Designing a minibinder against a Schistosomatidae dynein light chain

This site on dynein light chain from Schistosomatidae posed a problem of mixed chemistry. Its largely helical surface placed leucine, valine and aromatic side chains among threonines, histidines and charged groups, so a binder had to cover nonpolar patches without stranding their polar neighbours.

Target sequence: MKHYDIVVEANELPTERKTTALTLCVHALDYYHTEKDVAMFMKKNFDKLYGPVWQCIVGHEFGMSITHDEKCFIYIHCGEVSLLLYRCT

Starting minibinder, 68 residues: PRDLSAEEIQRMFAEGFFKQPTPPPHEARDAVENAKDPKEKARLAAELDKATDEMEKRFLADVKVLNQ

Co-folded model of the target and the binder:
């Protein structure tokens, strides 16, 4: 297991969901080779745990302008990779 | 629920709290990608899918324990 330099840039998830997101993120970064597979893993498991429809974007540099449900947003830097996870119903 | 930092979570991985499969799954994904025989590639992909599903189930169970 590699060490990942993870910084939570912005979070609106309650504590339990924030812990889940960080835990899933660490695992996904270590297990998967592509940003696409990391994003798919994050979305799939958040849908399973907390209900659909979550969206996840993983990339190096991207702008964003999104609307999200209350307490359904987290934005994380993992070294040079950024991860956005949110839900908007 | 505990408010764990990313550093604390990574320490839990290092200490073996999360029961993940061995051997390393990275080699299995590479084997599927590099296989040239379609029948062998399909067999390897199916084995990888099964192993990945089992790993995810165990991992999510550990995540639920962590959040209790």
């Amino acid at each position: 297991m590699k060490h990942y330099d993870i910084v939570v840039e912005a979070n609106e998830l309650p504590t339990e969901r924030k812990t889940t997101a960080l835990t899933l993120c660490v695992h996904a970064l270590d297990y998967y080779h592509t940003e696409k597979d990391v994003a798919m893993f994050m979305k799939k498991n958040f849908d399973k745990l907390y209900g659909p429809v979550w969206q996840c974007i993983v990339g190096h540099e991207f702008g964003m302008s999104i609307t999200h449900d209350e307490k359904c947003f987290i934005y994380i830097h993992c070294g040079e990779v950024s991860l956005l996870l949110y839900r908007c119903t | 629920p505990r408010d764990l930092s990313a550093e604390e979570i990574q320490r839990m991985f290092a200490e073996g709290f999360f029961k993940q499969p061995t051997p390393p799954p990275h080699e299995a994904r590479d084997a599927v990608e590099n296989a040239k025989d379609p029948k062998e590639k399909a067999r390897l992909a199916a084995e990888l899918d099964k192993a990945t599903d089992e790993m995810e189930k165990r991992f999510l169970a550990d995540v639920k324990v962590l959040n209790q």

All structures and outcomes here were computed by predicting each complex and evaluating its interface; none was measured. Each variant was made from, and compared with, the best design up to that point, called the reference. Replacements were always in the binder, and target residues are labelled as such.

1. I to L at position 9, with L to A at position 66, scored far below the starting design. In the reference, I9 in the first helix lay against target L22 and T23, while L66 in the third helix covered target T19. The variant could not be placed reliably on the target. Altered branching at one position and lost bulk at the other may have spoiled the fit along this target helix.

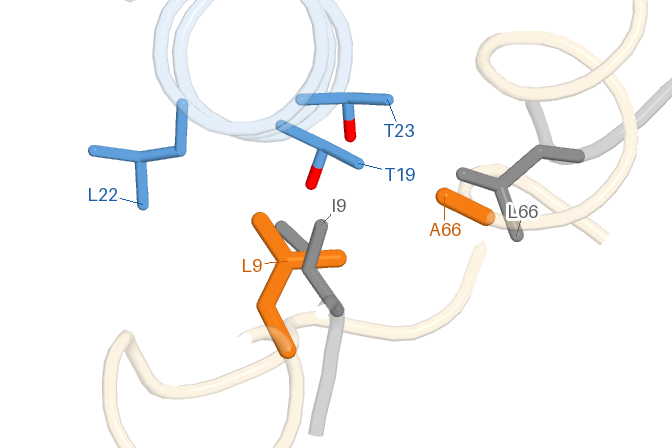
I to L at position 9 and L to A at position 66 near target T19, L22 and T23, with old side chains gray, new ones orange and target residues blue. In every panel, a dashed line is a polar contact in that particular model; the discussion ignores those that don't recur across predictions.

2. M to L at position 55 and F to N at position 59 were predicted to weaken binding greatly. M55 had touched target H27 and Y31, and F59 had nestled among target T23, L24, H27 and F41. No trustworthy binding arrangement emerged. Putting a small polar amide where a phenyl ring had covered nonpolar surface was a plausible cause, though it was not tested alone.

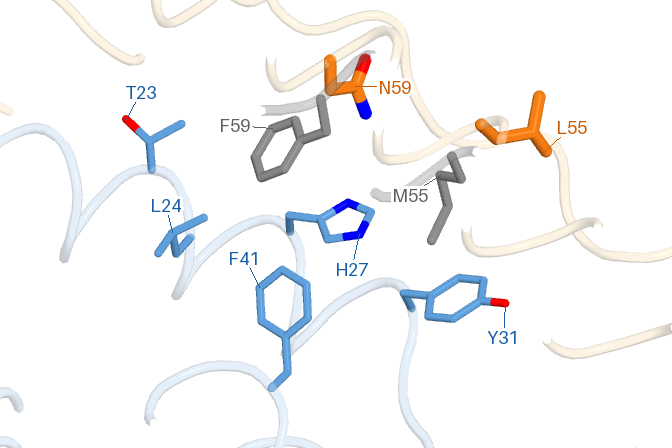
F to N at position 59 and M to L at position 55, overlaid on the earlier pose, with target T23, L24, H27, Y31 and F41.

3. F to Y at position 13, H to V at position 26 and F to L at position 59 scored about level with the reference, which was retained. Y13 kept target M1, V26 and H27, lost target T23 and hydrogen bonded to target D30. Binder V26 gave up the histidine's contacts with target D30, Y31 and H33, while L59 still reached target L24, H27 and F41. Gains and losses may have cancelled.

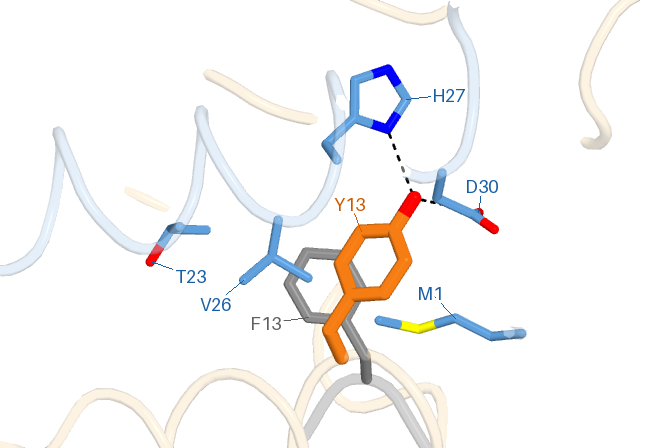
F to Y at position 13, with target M1, T23, V26, H27 and D30.

4. With D to K at position 3 and R to L at position 29, the variant scored far below the reference. K3 stayed against target T15 but lost the salt bridge to target K18, as expected from reversing the charge. R29 had rested on target Y32, whereas L29 only grazed target H33. Either loss could have outweighed a new hydrogen bond from binder Q20 to target H27.

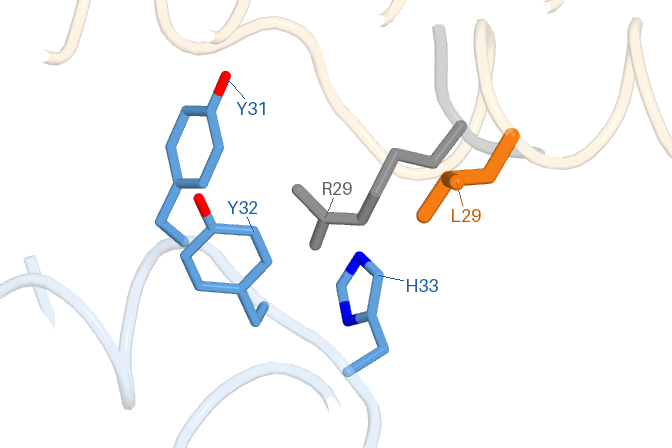
R to L at position 29, beside target Y31, Y32 and H33.

5. A to W at position 6 plus Q to Y at position 20 sharply weakened predicted binding. A6 had touched only target I6; W6 also reached target Y4 and V26 and hydrogen bonded to the target Y4 backbone. Y20 met target H27, where Q20 had lacked a steady partner. These added contacts did not explain the decline.

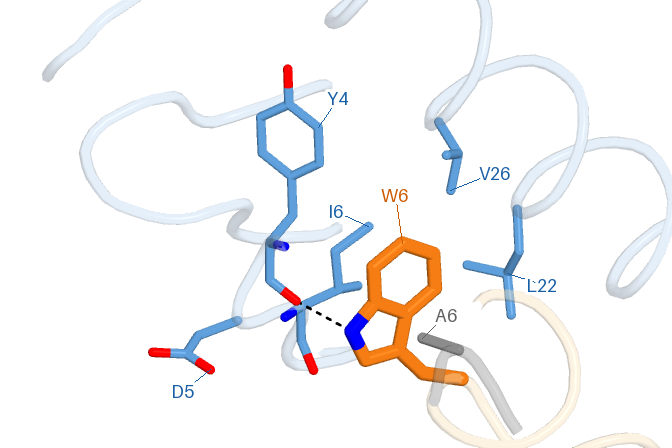
A to W at position 6, with target Y4, D5, I6, L22 and V26.

6. Q to I at position 10 and E to R at position 56 scored far below the reference. Q10 had hydrogen bonded to the target Y4 backbone and lain against target Y4 and V26, while E56 had paired with target K44. The variant's placement was uncertain. Isoleucine cannot make that side-chain hydrogen bond, and arginine would repel lysine, so both replacements were suspects.

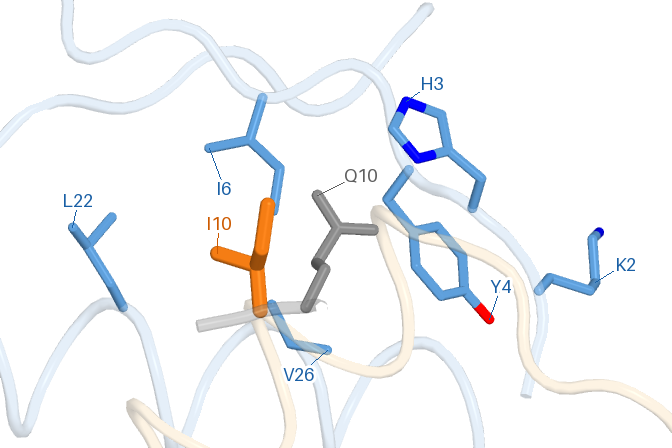
Q to I at position 10, overlaid on the earlier pose, near target H3, Y4, I6 and V26.

7. R to V at position 2, F to I at position 13 and L to Y at position 60 were predicted to weaken binding substantially. Position 2 remained marginal. I13 lost the ring's contact with target T23, and position 60 shifted from target N45 to L49. Despite gains elsewhere, binder F18 also left target T23 and binder L66 left target T19, suggesting poorer coverage of that helix.

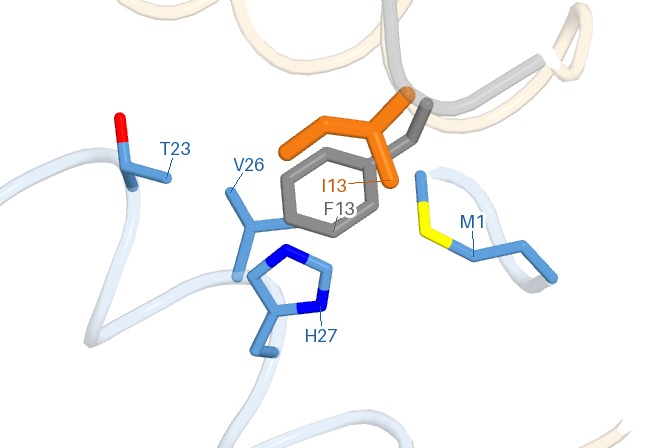
F to I at position 13, with target M1, T23, V26 and H27.

8. The variant carrying F to E at position 13, P to F at position 25 and H to P at position 26 scored far below the reference. F13 had covered target M1, T23, V26 and H27, and P25 and H26 had both met target Y31. No dependable complex was predicted. A carboxylate in a partly nonpolar patch, or a proline disturbing the second helix, could have been responsible.

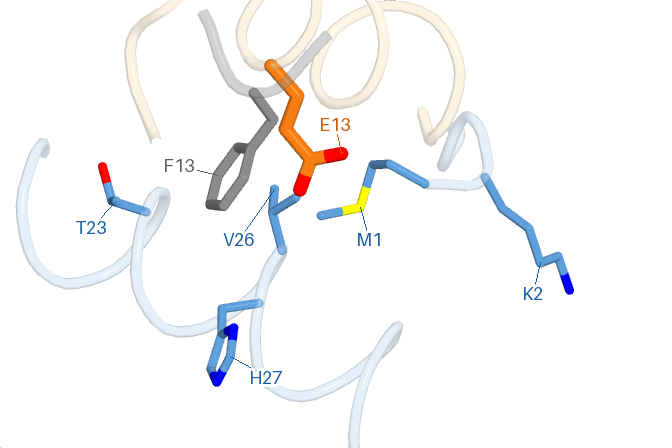
F to E at position 13, overlaid on the earlier pose, near target M1, T23, V26 and H27.

9. H to K at position 26 and R to F at position 29 scored above the reference, and both were carried forward. K26 kept target H33 but gave up target Y31 and the hydrogen bond to the target D30 backbone. F29 spread across target Y31, Y32 and H33, where arginine had met only Y32. A phenyl ring probably suited this aromatic cluster, although the two replacements were not separated.

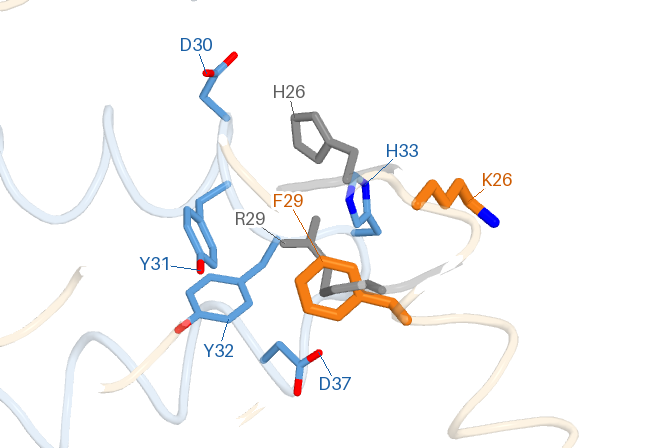
R to F at position 29 and H to K at position 26, with target D30, Y31, Y32, H33 and D37.

10. F to I at position 13, F to K at position 29 and N to L at position 67 scored far below the new reference. I13 held only target M1 and V26, and K29 had no lasting contact with the aromatic cluster. L67 touched target T19 and T20 but could not reproduce the asparagine's hydrogen bond to that T20. Each replacement may therefore have contributed.

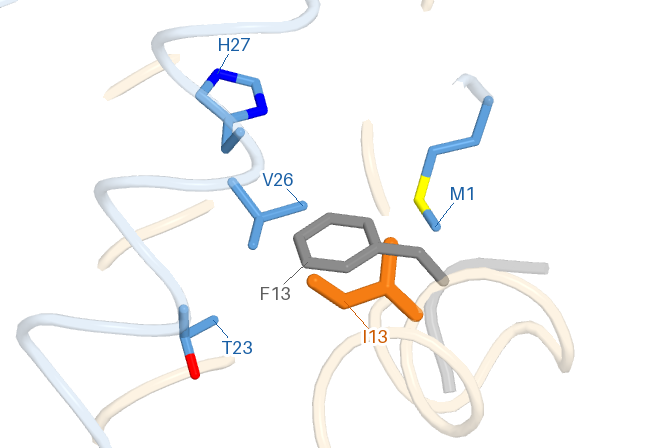
F to I at position 13, facing target M1, T23, V26 and H27.

11. M to F at position 55, combined with N to K at position 67, was predicted to weaken binding severely. M55 had fitted among target H27, Y31 and F41, and N67 had engaged target E16 and T20. The variant found no reliable position on the target. A rigid ring may have fitted less readily than flexible methionine, and lysine may have been too long to replace the amide.

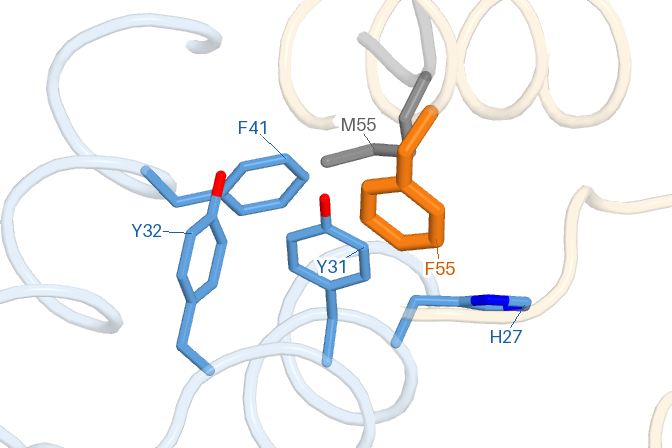
M to F at position 55, near target H27, Y31, Y32 and F41.

12. F to H at position 29 and L to M at position 60 scored below the reference. M60 added target L24 to the existing contacts with target N45 and L49. However, H29 failed to hold target Y31, Y32 and H33, and binder K26 also lost target H33. The smaller, more polar imidazole seemed a poor substitute for phenylalanine.

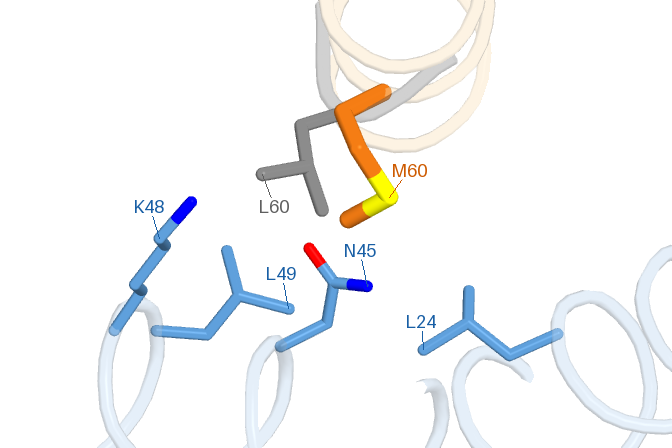
L to M at position 60, with target L24, N45, K48 and L49.

13. After A to T at position 6 and I to R at position 9, predicted binding was much weaker. A6 had faced target I6, and I9 had sat on target L22 and T23. The new complex was too uncertain for contacts to be read. A long, charged side chain beside a target leucine was a likely liability, though the branched threonine could also have interfered.

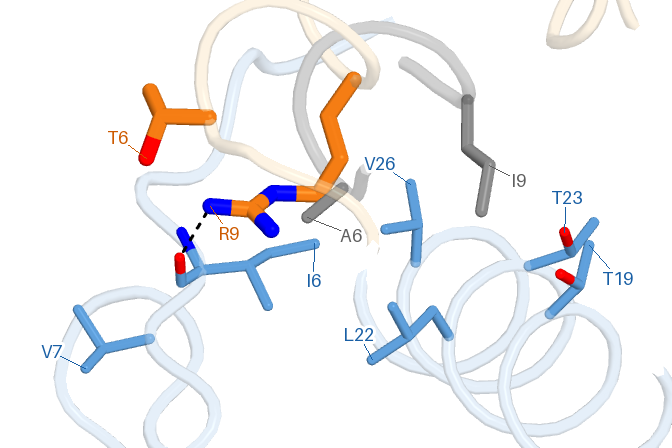
I to R at position 9 and A to T at position 6, near target I6, T19, L22, T23 and V26.

14. A to R at position 6 and V to I at position 63 scored far below the reference. R6 still met target I6, and I63 added target T23 to T20. The losses lay elsewhere: hydrogen bonds from the binder R2 backbone to target T19 and from binder E7 to target H3, plus Q10's packing against target Y4. Bulk at position 6 may have displaced the first helix.

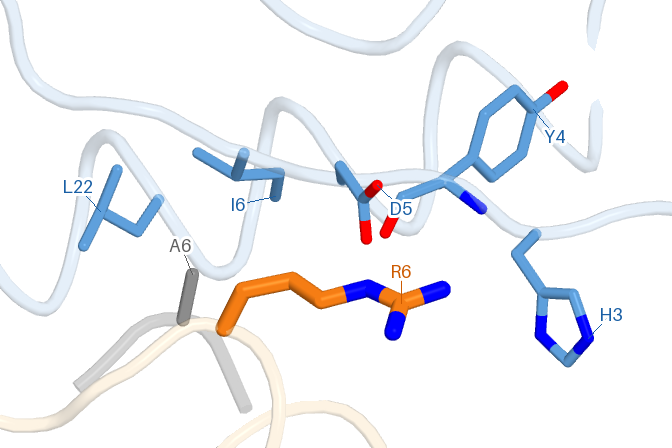
A to R at position 6, with target H3, Y4, D5, I6 and L22.

15. K to R at position 26 and L to K at position 66 were predicted to weaken binding. R26 preserved the contact with target H33, but K66 no longer covered target T19. Binder F29 also lost target Y31, and M55 lost target H27 and F41, although other contacts formed. Leucine may have suited the methyl group of target T19 better than a charged side chain did.

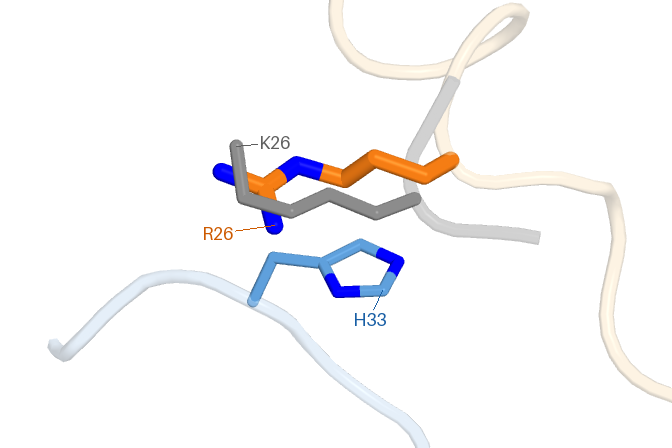
K to R at position 26, beside target H33.

16. L to Y at position 4 with T to N at position 52 scored above the reference and took its place. Binder L4 had only brushed target T19 and L22, whereas the tyrosine settled against that T19. Likewise, T52 had been at the edge of contact with target Y31 and Y32, while N52 lay against target Y31 and hydrogen bonded to it. Extra reach at either position may have helped.

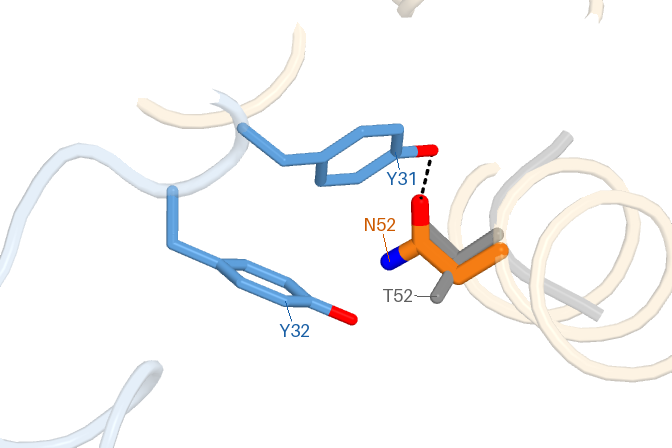
T to N at position 52, with target Y31 and Y32.

17. L to T at position 60 and N to H at position 67 scored below the reference. H67 reproduced the asparagine's contacts, including hydrogen bonds to target E16 and T20. T60 only skimmed target L24 and N45, where leucine had rested against target N45 and L49. Reduced hydrophobicity there was one possible cause, as was the packing lost by binder I9, Q10 and M55.

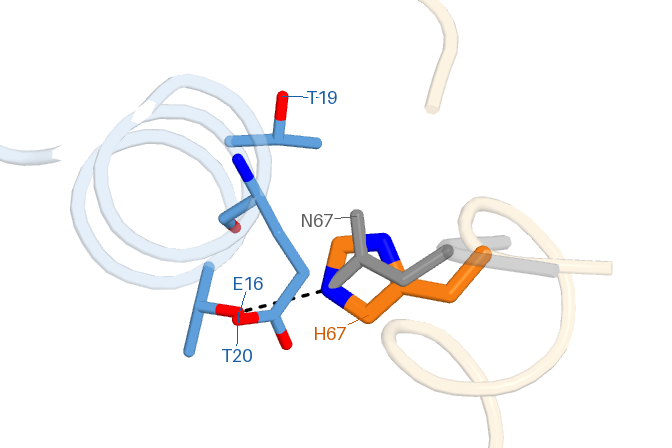
N to H at position 67, with target E16, T19 and T20.

18. A to K at position 46, R to E at position 58 and L to I at position 60 were predicted to strengthen binding greatly, and all were kept. Positions 46 and 58 had no steady target contact before or after, and I60 traded leucine's packing for glancing contact with target L24, F41 and N45. Binder P21 took up target H27 and Y31 as M55 left them, while binder E33 approached the like-charged target D37. The contacts did not account for the gain; an indirect shift in how the binder sat was possible.

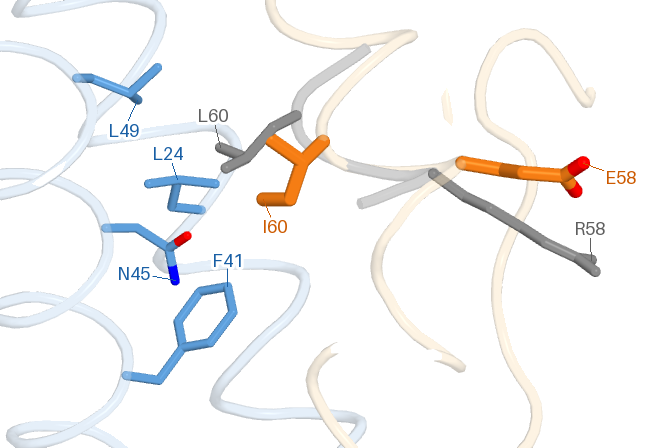
L to I at position 60 and R to E at position 58, with target L24, F41, N45 and L49.

Variant 18 was the best design overall, scoring far above the start with a confidently predicted interface. Its new residues were Y4, K26, F29, K46, N52, E58 and I60.

Final sequence: PRDYSAEEIQRMFAEGFFKQPTPPPKEAFDAVENAKDPKEKARLAKELDKANDEMEKEFIADVKVLNQ

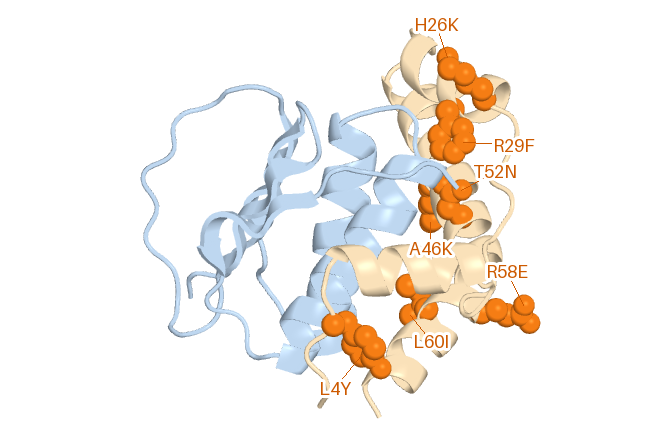
The whole final complex, with the target pale blue, the binder pale orange and side chains that differ from the start as orange spheres.

For this target, the predictions favored nonpolar coverage of the helix running through target T19 to H27, supplied by binder I9, F13, F59, V63 and L66. Tyrosine at 13 and leucine at 59 were tolerated in one combination. Around target Y31, Y32 and H33, they favored phenylalanine at 29 alongside lysine at 26, and a hydrogen-bonding asparagine at 52, which arrived with tyrosine at 4.

The favored design also met the target's polar groups: binder D3 paired with target K18, Q10 bonded to the target Y4 backbone, E56 to target H27 and Y32, and N67 to target E16 and T20, while binder D49 and D53 formed salt bridges with target K44. Binder K46, E58 and I60 were favored as a set, for unclear reasons.

Because replacements always came in groups, the warnings remain inferences. The predictions argued against charge reversal at 3 or 56, larger residues at 6, replacing isoleucine at 9, losing the ring at 13, and polar side chains in place of the nonpolar ones at 29, 59, 60 or 66.